# Molecular recognition of a DUF2384 protein by a minibinder

The target was a DUF2384 domain-containing protein from a Nanoarchaeota archaeon.

Target sequence: MDKNYSLENVYTVAGESLSKVLDAYFHKDKEALVTWFYDSNNKALGKSPHDFCQEGHQYNLECILIDLITGNLGL

Starting minibinder sequence: SSRTIRRIIREIIRAAIDNDPDAVVRLFRELVRYVGAGSRRARRALRRLLAFLRGRISPEVIEALRSIVDQ

Co-folded model of the target and the binder:
């Protein structure tokens, strides 16, 4: 497997829907997004966001980010 | 339901990224209708969403959204 930590790979792994939320969440700070996406020390997920998405949990990650943005509005 | 609330918020974020301010306002009004304008918890969450959007959309649109919350 490629060890490409590029923004393009982030969008490929995350998929279109999650990618839009990621761009919004990081305010287009692409270096922060890439750093975060591959950081295995993410305590909320217990693994890197990359691995979380590779396991097919893009939708769940999207929901987590939306809840963080709104402080769990409606929960 | 929280599923409906999350869907509307996701659509608002997408509309903001796509520079569709009419959709942002329309969807935000729908969101306020679902969460209830009288709840202090809902108002706080809506203000957090507004703060998030401030860097994404024009100040004029932000003011329109703020007035919806204050109604």
């Amino acid at each position: 497997m490629d060890k490409n930590y590029s923004l393009e790979n982030v969008y490929t792994v995350a998929g279109e829907s999650l990618s839009k939320v990621l761009d919004a969440y990081f305010h287009k700070d692409k270096e922060a997004l890439v750093t975060w996406f591959y950081d295995s020390n993410n305590k909320a997920l217990g693994k890197s966001p990359h691995d979380f998405c590779q396991e097919g949990h893009q939708y769940n990650l999207e929901c987590i980010l939306i809840d963080l943005i709104t402080g769990n509005l409606g929960l | 339901s929280s599923r409906t609330i999350r869907r509307i918020i996701r659509e608002i974020i997408r509309a903001a990224i796509d520079n569709d301010p009419d959709a942002v306002v329309r969807l935000f009004r729908e969101l306020v209708r679902y969460v209830g304008a009288g709840s202090r918890r809902a108002r706080r969450a809506l203000r957090r969403l507004l703060a998030f959007l401030r860097g994404r959309i024009s100040p004029e649109v932000i003011e329109a959204l703020r007035s919806i919350v204050d109604q």

All structures and effects on binding described here were computational predictions, not measurements.

## The faces of helices 1 and 3

The first variant was Arg10Leu/Ala45Leu/Arg56Tyr. In the binder's helix 1, Arg10 had formed a salt bridge with target Glu62. In helix 3, Ala45 had touched target Leu73, and Arg56 had hydrogen-bonded to target His27 and the backbone of Ala24. The substitutions were predicted to weaken binding, so the starting design remained the running best. The variant could not be placed reliably on the target. Losing the arginines' polar contacts may have mattered, but no substitution was isolated.

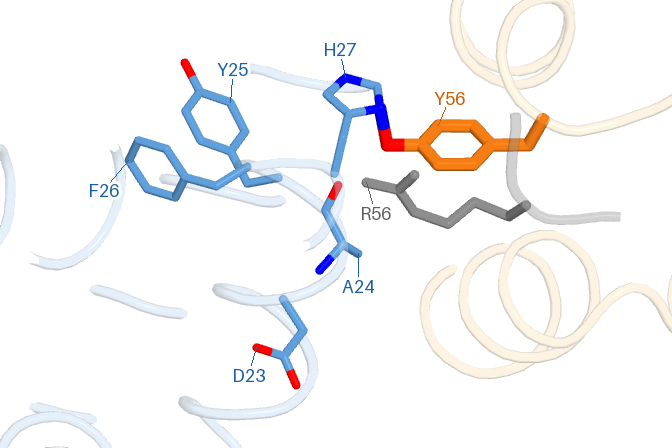
Arg56Tyr near target Ala24, Tyr25 and His27, with the old side chain gray, the new one orange and target residues blue. Throughout, dashed lines are the polar contacts of just the one model drawn; the text follows the consensus of the predictions, so the two can differ.

Val35Leu/Leu49Arg changed a helix 2 valine that had rested against target Leu73 and a helix 3 leucine against target Thr70. In the calculation, this binder underperformed the running best. Its position was uncertain; one possible cause was the cost of burying a charge where leucine had been.

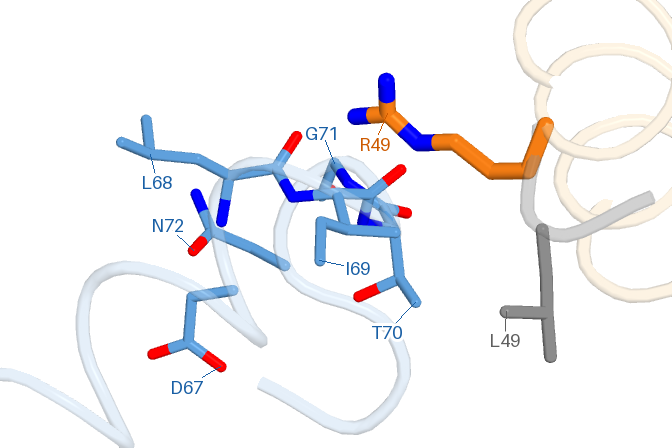
Leu49Arg, laid onto the earlier pose, near target Ile69, Thr70 and Gly71.

Ile17Met/Leu49Tyr replaced the same leucine and Ile17, which had lain in helix 1 against target Lys20 and Ala24. With both applied, binding was expected to stay about level, and neither was kept. The binder shifted: Met17 retained Lys20, Tyr49 met target Leu73, and Ile13 reached target Val21. Contacts gained may have offset those lost.

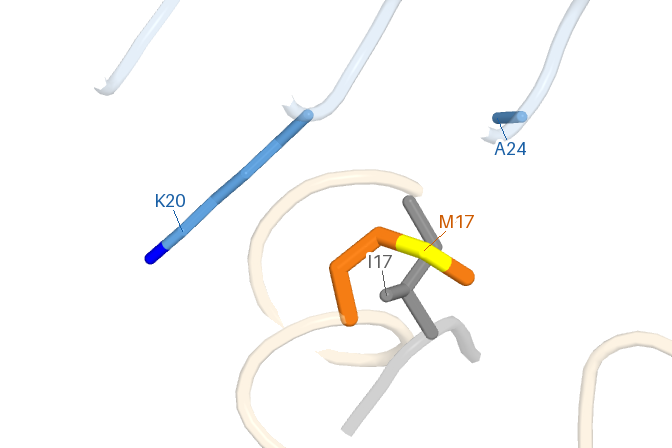
Ile17Met beside target Lys20 and Ala24.

Ser2Leu/Ala45Leu/Val69Leu spanned three helices. Ser2 had touched target Gly74 and Ala45 target Leu73, while Val69, in helix 4, had no steady partner on the target. The prediction was stronger binding, and this variant became the running best. Leu45 now lay against target Thr70, Leu2 grazed target Asn72, and Leu69 still made no lasting contact. Binder Arg6 gained target Ile66, while Leu49 lost its packing against Thr70. Leu45 may have filled space better than alanine, though the gain belonged to the whole set.

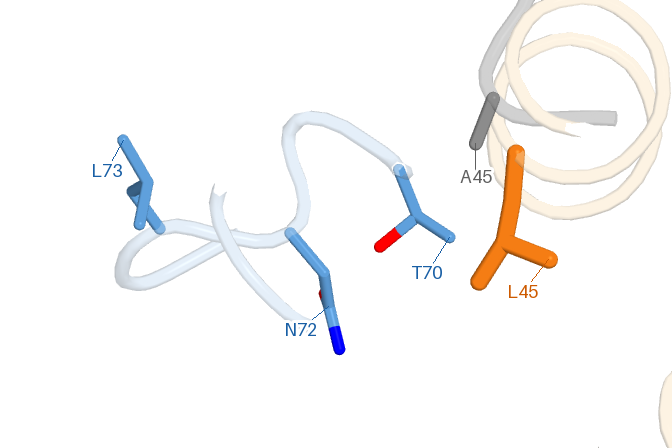
Ala45Leu beside target Thr70, Asn72 and Leu73.

Next came Arg6Met/Ile17Ala/Phe52Leu. Arg6 had stretched across target Cys63 and Ile66 and paired with Asp67; Ile17 had touched target Asp23 and Ala24; and Phe52, in helix 3, had nestled among target Ala24, Tyr25 and Ile69. The modelled binder fell far short of the running best. No dependable complex emerged, plausibly because a salt bridge and considerable nonpolar surface disappeared together.

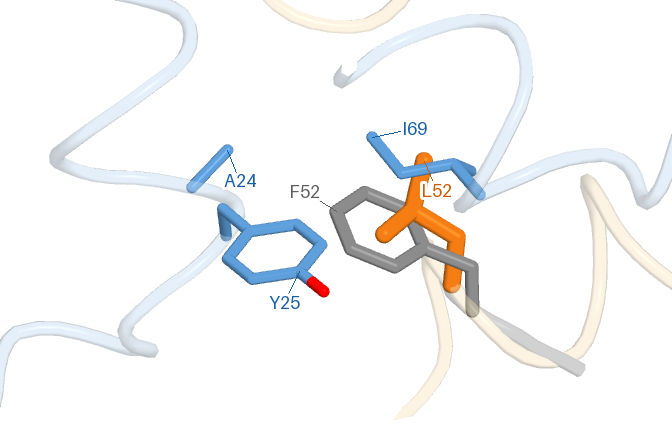
Phe52Leu, laid onto the earlier pose, with target Ala24, Tyr25 and Ile69.

Gly55Asp added a carboxylate in helix 3, where glycine had only brushed target His27. With this substitution, predicted binding stayed essentially flat, and the running best was retained. Asp55 also only brushed His27, and binder Arg56 lost its hydrogen bond to that histidine, suggesting that the bond contributed little.

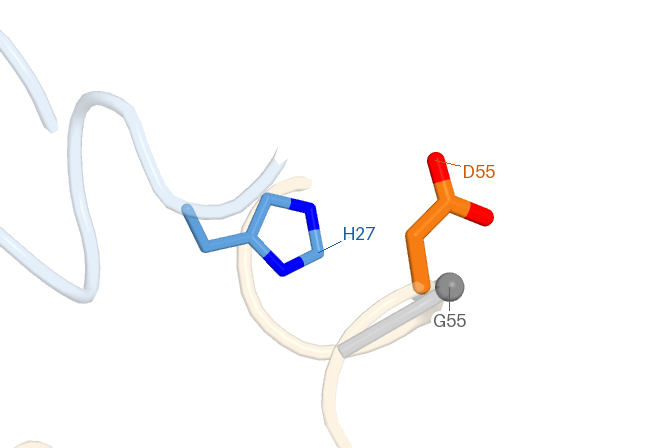
Gly55Asp beside target His27.

## Helix 1 and its polar neighbours

Arg6Ile/Ile13Asp replaced the arginine paired with target Asp67 and a helix 1 isoleucine lying loosely near target Lys20, Val21, Ala24 and Ile69. The pair was predicted to weaken binding greatly. The binder found no convincing placement. Besides removing the salt bridge, the variant put a carboxylate in largely nonpolar surroundings, where shedding its water would probably be costly.

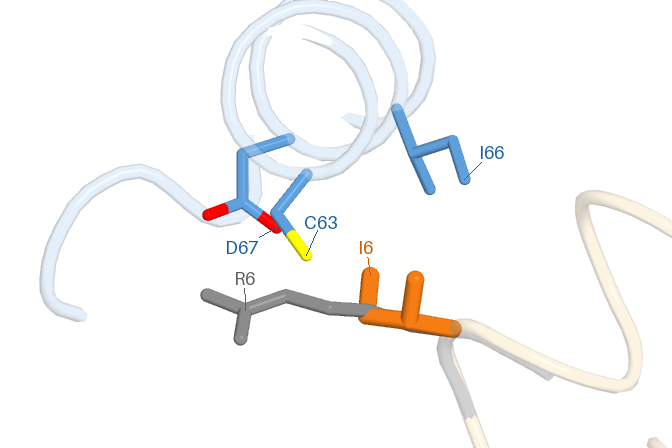
Arg6Ile, laid onto the earlier pose, with target Cys63, Ile66 and Asp67.

Arg14Ala shortened a helix 1 side chain that had lain against target Lys20. By computation, this binder far outperformed the running best and took its place. Ala14 scarcely reached Lys20, and binder Arg41 gained a contact with target Leu75. The likely benefit was removal of a positive charge beside the positive lysine, with alanine preserving the helix. Two side chains in contact need not favor each other.

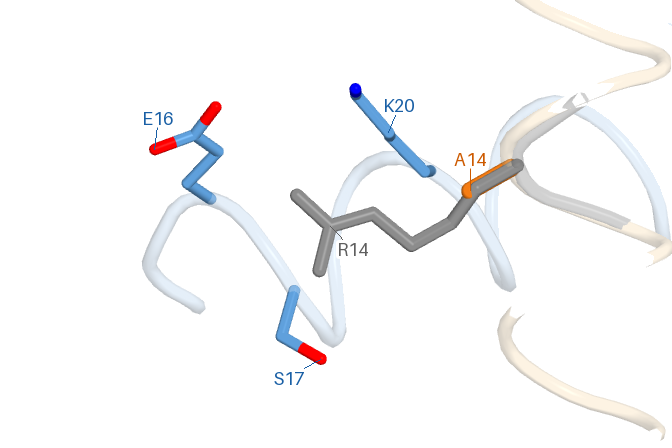
Arg14Ala near target Glu16, Ser17 and Lys20.

In Leu2Lys/Ala14Ile/Arg56Trp, Leu2 had lacked a steady contact, Ala14 had skimmed target Lys20, and Arg56 had touched target His27 while hydrogen-bonding to the backbone of Ala24 and Tyr25. With these applied, binding was expected to drop sharply. Lys2 grazed target Leu73 and Leu75, Ile14 pressed against Lys20, and Trp56 spread over target Asp23, Ala24, His27 and Lys28. The added packing may not have repaid the lost backbone hydrogen bonds, although either helix 1 substitution could also have been responsible.

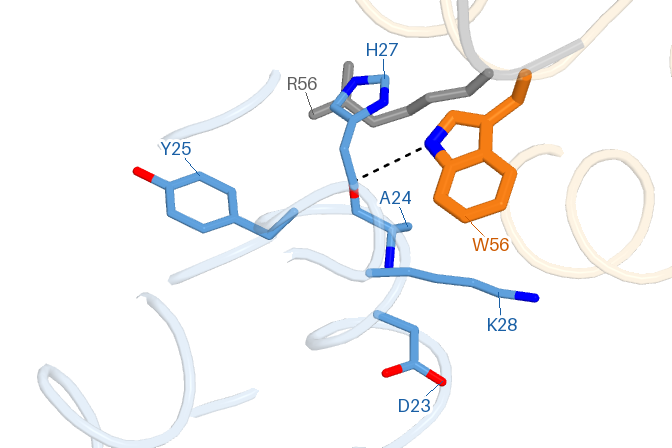
Arg56Trp with target Asp23, Ala24, Tyr25, His27 and Lys28.

Arg10Lys/Phe52Leu conserved the charge facing target Glu62 and the hydrophobic character facing target Ala24, Tyr25 and Ile69. The forecast was for much weaker binding. No reliable arrangement was obtained, so it could only be inferred that shape or reach mattered at one position or both.

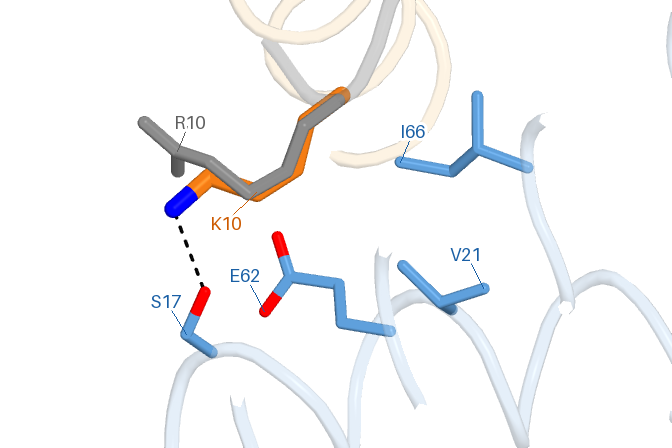
Arg10Lys near target Ser17, Val21, Glu62 and Ile66.

Arg10Gln/Arg48Lys altered the partner of target Glu62 and a helix 3 arginine that had touched target Thr70 and Gly71, hydrogen-bonding to the Thr70 backbone. As modelled, the binder outperformed the running best and was carried forward. Gln10 hydrogen-bonded to the side chain and backbone of target Ser17 and lay against Ile66. Lys48 kept the packing without the hydrogen bond. Binder Ala14 and Ile17 closed against target Lys20, and Leu2 reached target Leu75. A neutral amide with well-placed partners may have been worth more than the salt bridge, though Lys48 could have contributed.

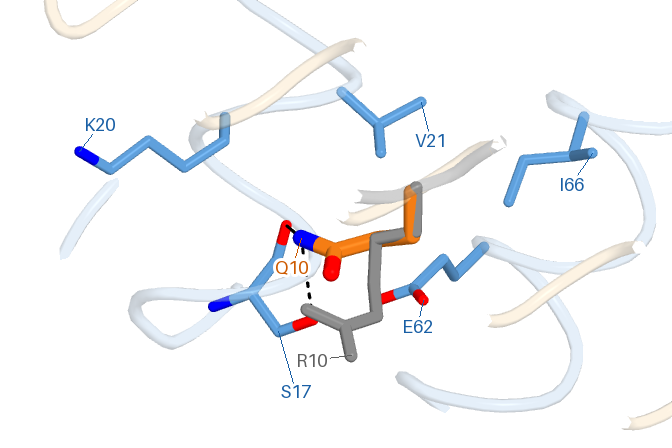
Arg10Gln among target Ser17, Lys20, Val21, Glu62 and Ile66.

Arg6Ile/Gln10Tyr/Arg41Trp replaced the partners of target Asp67 and Ser17, along with a helix 3 arginine that by then had no steady contact. With all three in place, computed binding fell steeply. The complex was too uncertain to interpret, but isoleucine could not form a salt bridge, and tyrosine was probably a poor substitute for the compact amide.

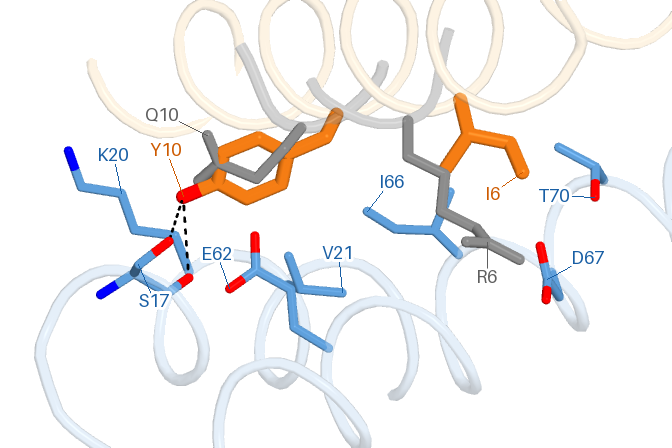
Gln10Tyr and Arg6Ile near target Ser17, Glu62, Ile66 and Asp67.

Ile17Pro changed only the helix 1 residue resting on target Lys20, Asp23 and Ala24. It was predicted to weaken binding severely. Pro17 merely grazed target Lys28. Binder Ile13 lost target Val21, Asp18 lost its salt bridge to Lys20, and the Gly55 backbone lost its hydrogen bond to target His27. Proline lacks the amide hydrogen used in helical bonding, so a distorted helix could explain the spread of the damage.

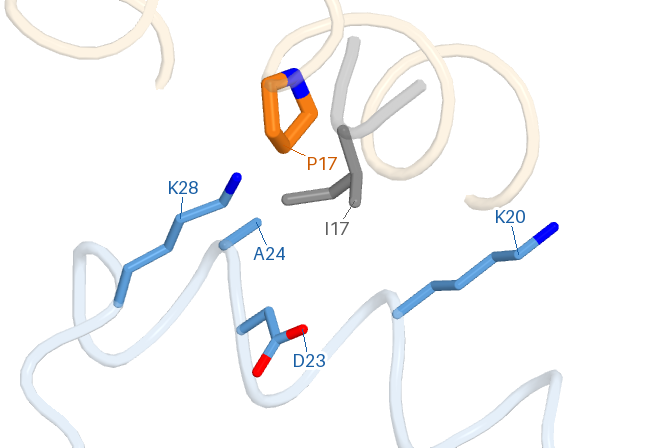
Ile17Pro with target Lys20, Asp23, Ala24 and Lys28.

Gln10Arg/Ala37Thr restored arginine where glutamine had engaged target Ser17 and Ile66, and changed a loop residue with no lasting target contact. The binder was predicted to underperform the running best. Arg10 kept Ile66 and recovered the salt bridge to target Glu62, but the Ser17 hydrogen bonds vanished and binder Ala14 drew away from target Lys20. The exchange appeared unfavorable.

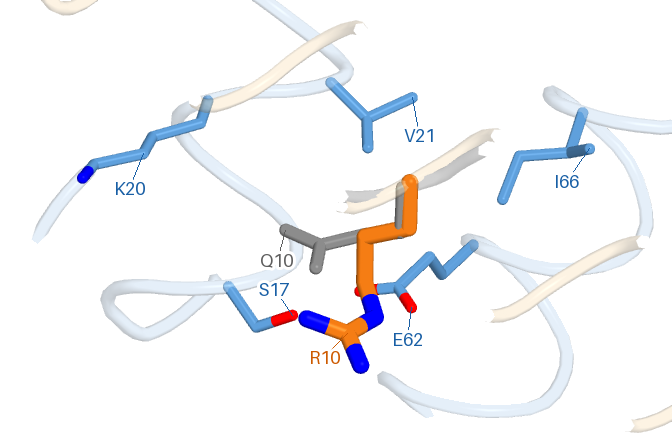
Gln10Arg with target Ser17, Lys20, Glu62 and Ile66.

Gln10Arg/Gly55Asp/Val61Thr replaced that glutamine again, together with Gly55, whose backbone had bonded to target His27, and Val61, a helix 4 residue without steady target contact. With this set applied, binding was expected to decline. Arg10 again traded target Ser17 for Glu62, Asp55 kept the backbone bond, and Thr61 gained no partner. Binder Leu2 and Ala14 lost their packing. Similar results with different companion substitutions supported a preference for glutamine at position 10.

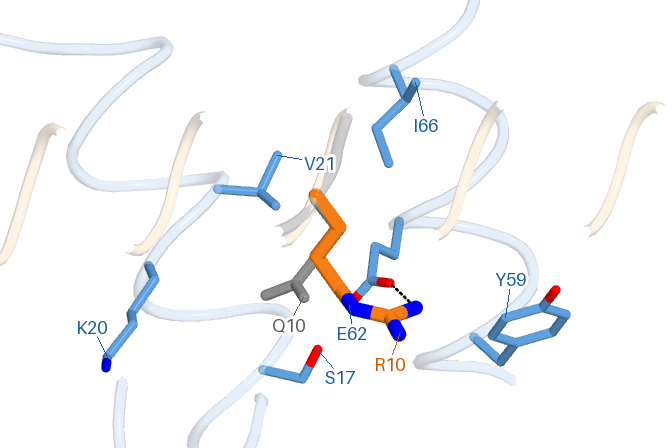
Gln10Arg with target Ser17, Val21, Tyr59, Glu62 and Ile66.

## The nonpolar patch and its supporting helices

Phe52Leu, on its own, removed the ring that had lain among target Ala24, Tyr25 and Ile69. The prediction was a large loss of binding. The binder no longer had a well-defined position, suggesting that leucine could not span these two target helices as the broad ring had. This substitution might alone have accounted for the earlier losses in variants containing it.

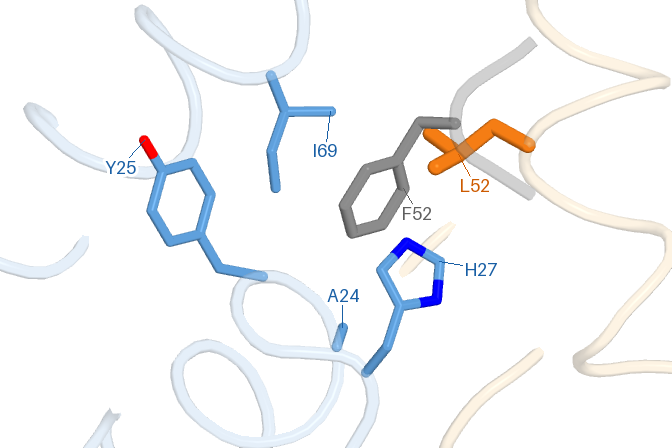
Phe52Leu with target Ala24, Tyr25, His27 and Ile69.

Ala23Gly removed a methyl group in the binder's helix 2 that had made no steady target contact. In the model, the binder performed like the running best, and the substitution was not kept. Gly23 likewise stayed out of contact, and any loosening of the helix apparently mattered little to the interface.

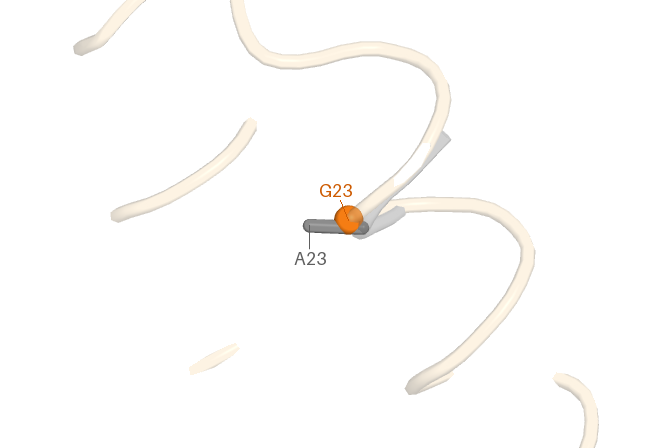
Ala23Gly in the binder, with no target residue close enough to be drawn.

Ile13Met/Ile17Ser changed neighbouring turns of helix 1, where Ile13 had touched target Val21 and Ile17 had covered target Lys20, Asp23 and Ala24. With both applied, predicted binding went down markedly. Met13 reached Val21, Ala24 and target Ile69, and the binder's new Ser17 hydrogen-bonded to the backbone of Lys20 and Ala24. Binder Gln10 traded target Ile66 for Val21, and Arg56 lost Ala24. These contacts did not readily explain so large a decline, though lost nonpolar cover at position 17 was a candidate.

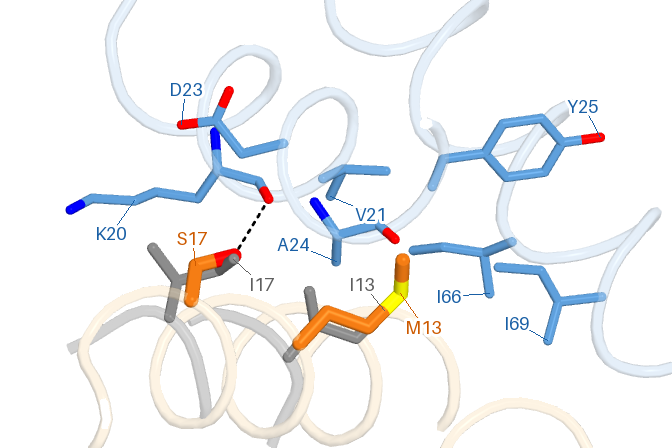
Ile13Met and Ile17Ser near target Lys20, Val21, Ala24 and Ile69.

Leu45Asn/Leu49Ser made two helix 3 residues polar; Leu45 had leaned on target Thr70, and Leu49 had lightly touched target Ile69. The pair was expected to weaken binding substantially. No trustworthy complex resulted. The leucines may have shielded this surface from water or supported the binder's own fold.

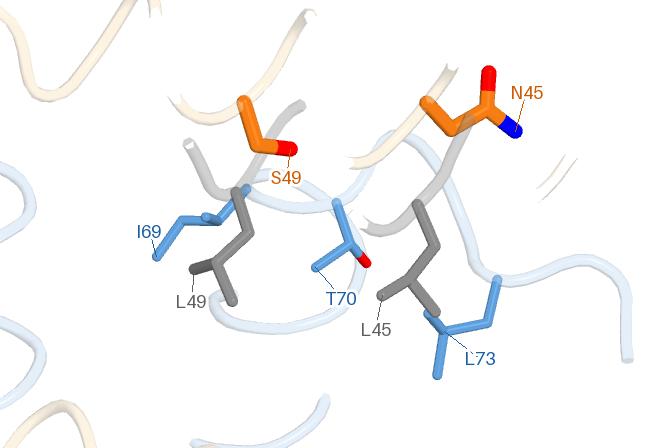
Leu45Asn and Leu49Ser, laid onto the earlier pose, with target Ile69, Thr70 and Leu73.

## The interface as a whole

The best design overall carried Ser2Leu/Arg10Gln/Arg14Ala/Ala45Leu/Arg48Lys/Val69Leu. It was predicted to bind far better than the starting design, and its interface was modelled with confidence.

Final sequence: SLRTIRRIIQEIIAAAIDNDPDAVVRLFRELVRYVGAGSRRARRLLRKLLAFLRGRISPEVIEALRSILDQ

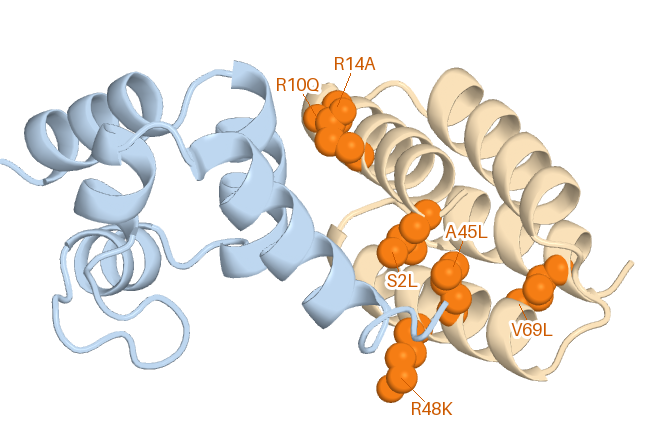
The final complex, with the target pale blue, the binder pale orange and side chains that differ from the start as orange spheres.

The predictions favored a nonpolar centre supplied by binder helices 1 and 3. The aromatic Phe52, against target Ala24, Tyr25 and Ile69, was the clearest requirement. Around it, Ile9, Ile13, Ile17 and Leu45 covered target Ile66, Val21, Ala24 and Thr70, respectively, although Ile9 was never varied.

At the rim, they favored a small, uncharged residue at binder position 14 beside target Lys20 and, less directly, glutamine at position 10 for target Ser17. The best design also kept salt bridges from Arg6 to target Asp67 and from Asp18 to Lys20, with Lys48 against target Thr70 and Gly71 and Arg56 against target Ala24 and His27; none of these was tested alone.

The choices to avoid, by prediction, were leucine at binder position 52, proline at 17 and arginine at 14. Evidence from combined substitutions also argued against replacing Arg6 or Arg56 and against polar side chains at positions 13, 17, 45 and 49.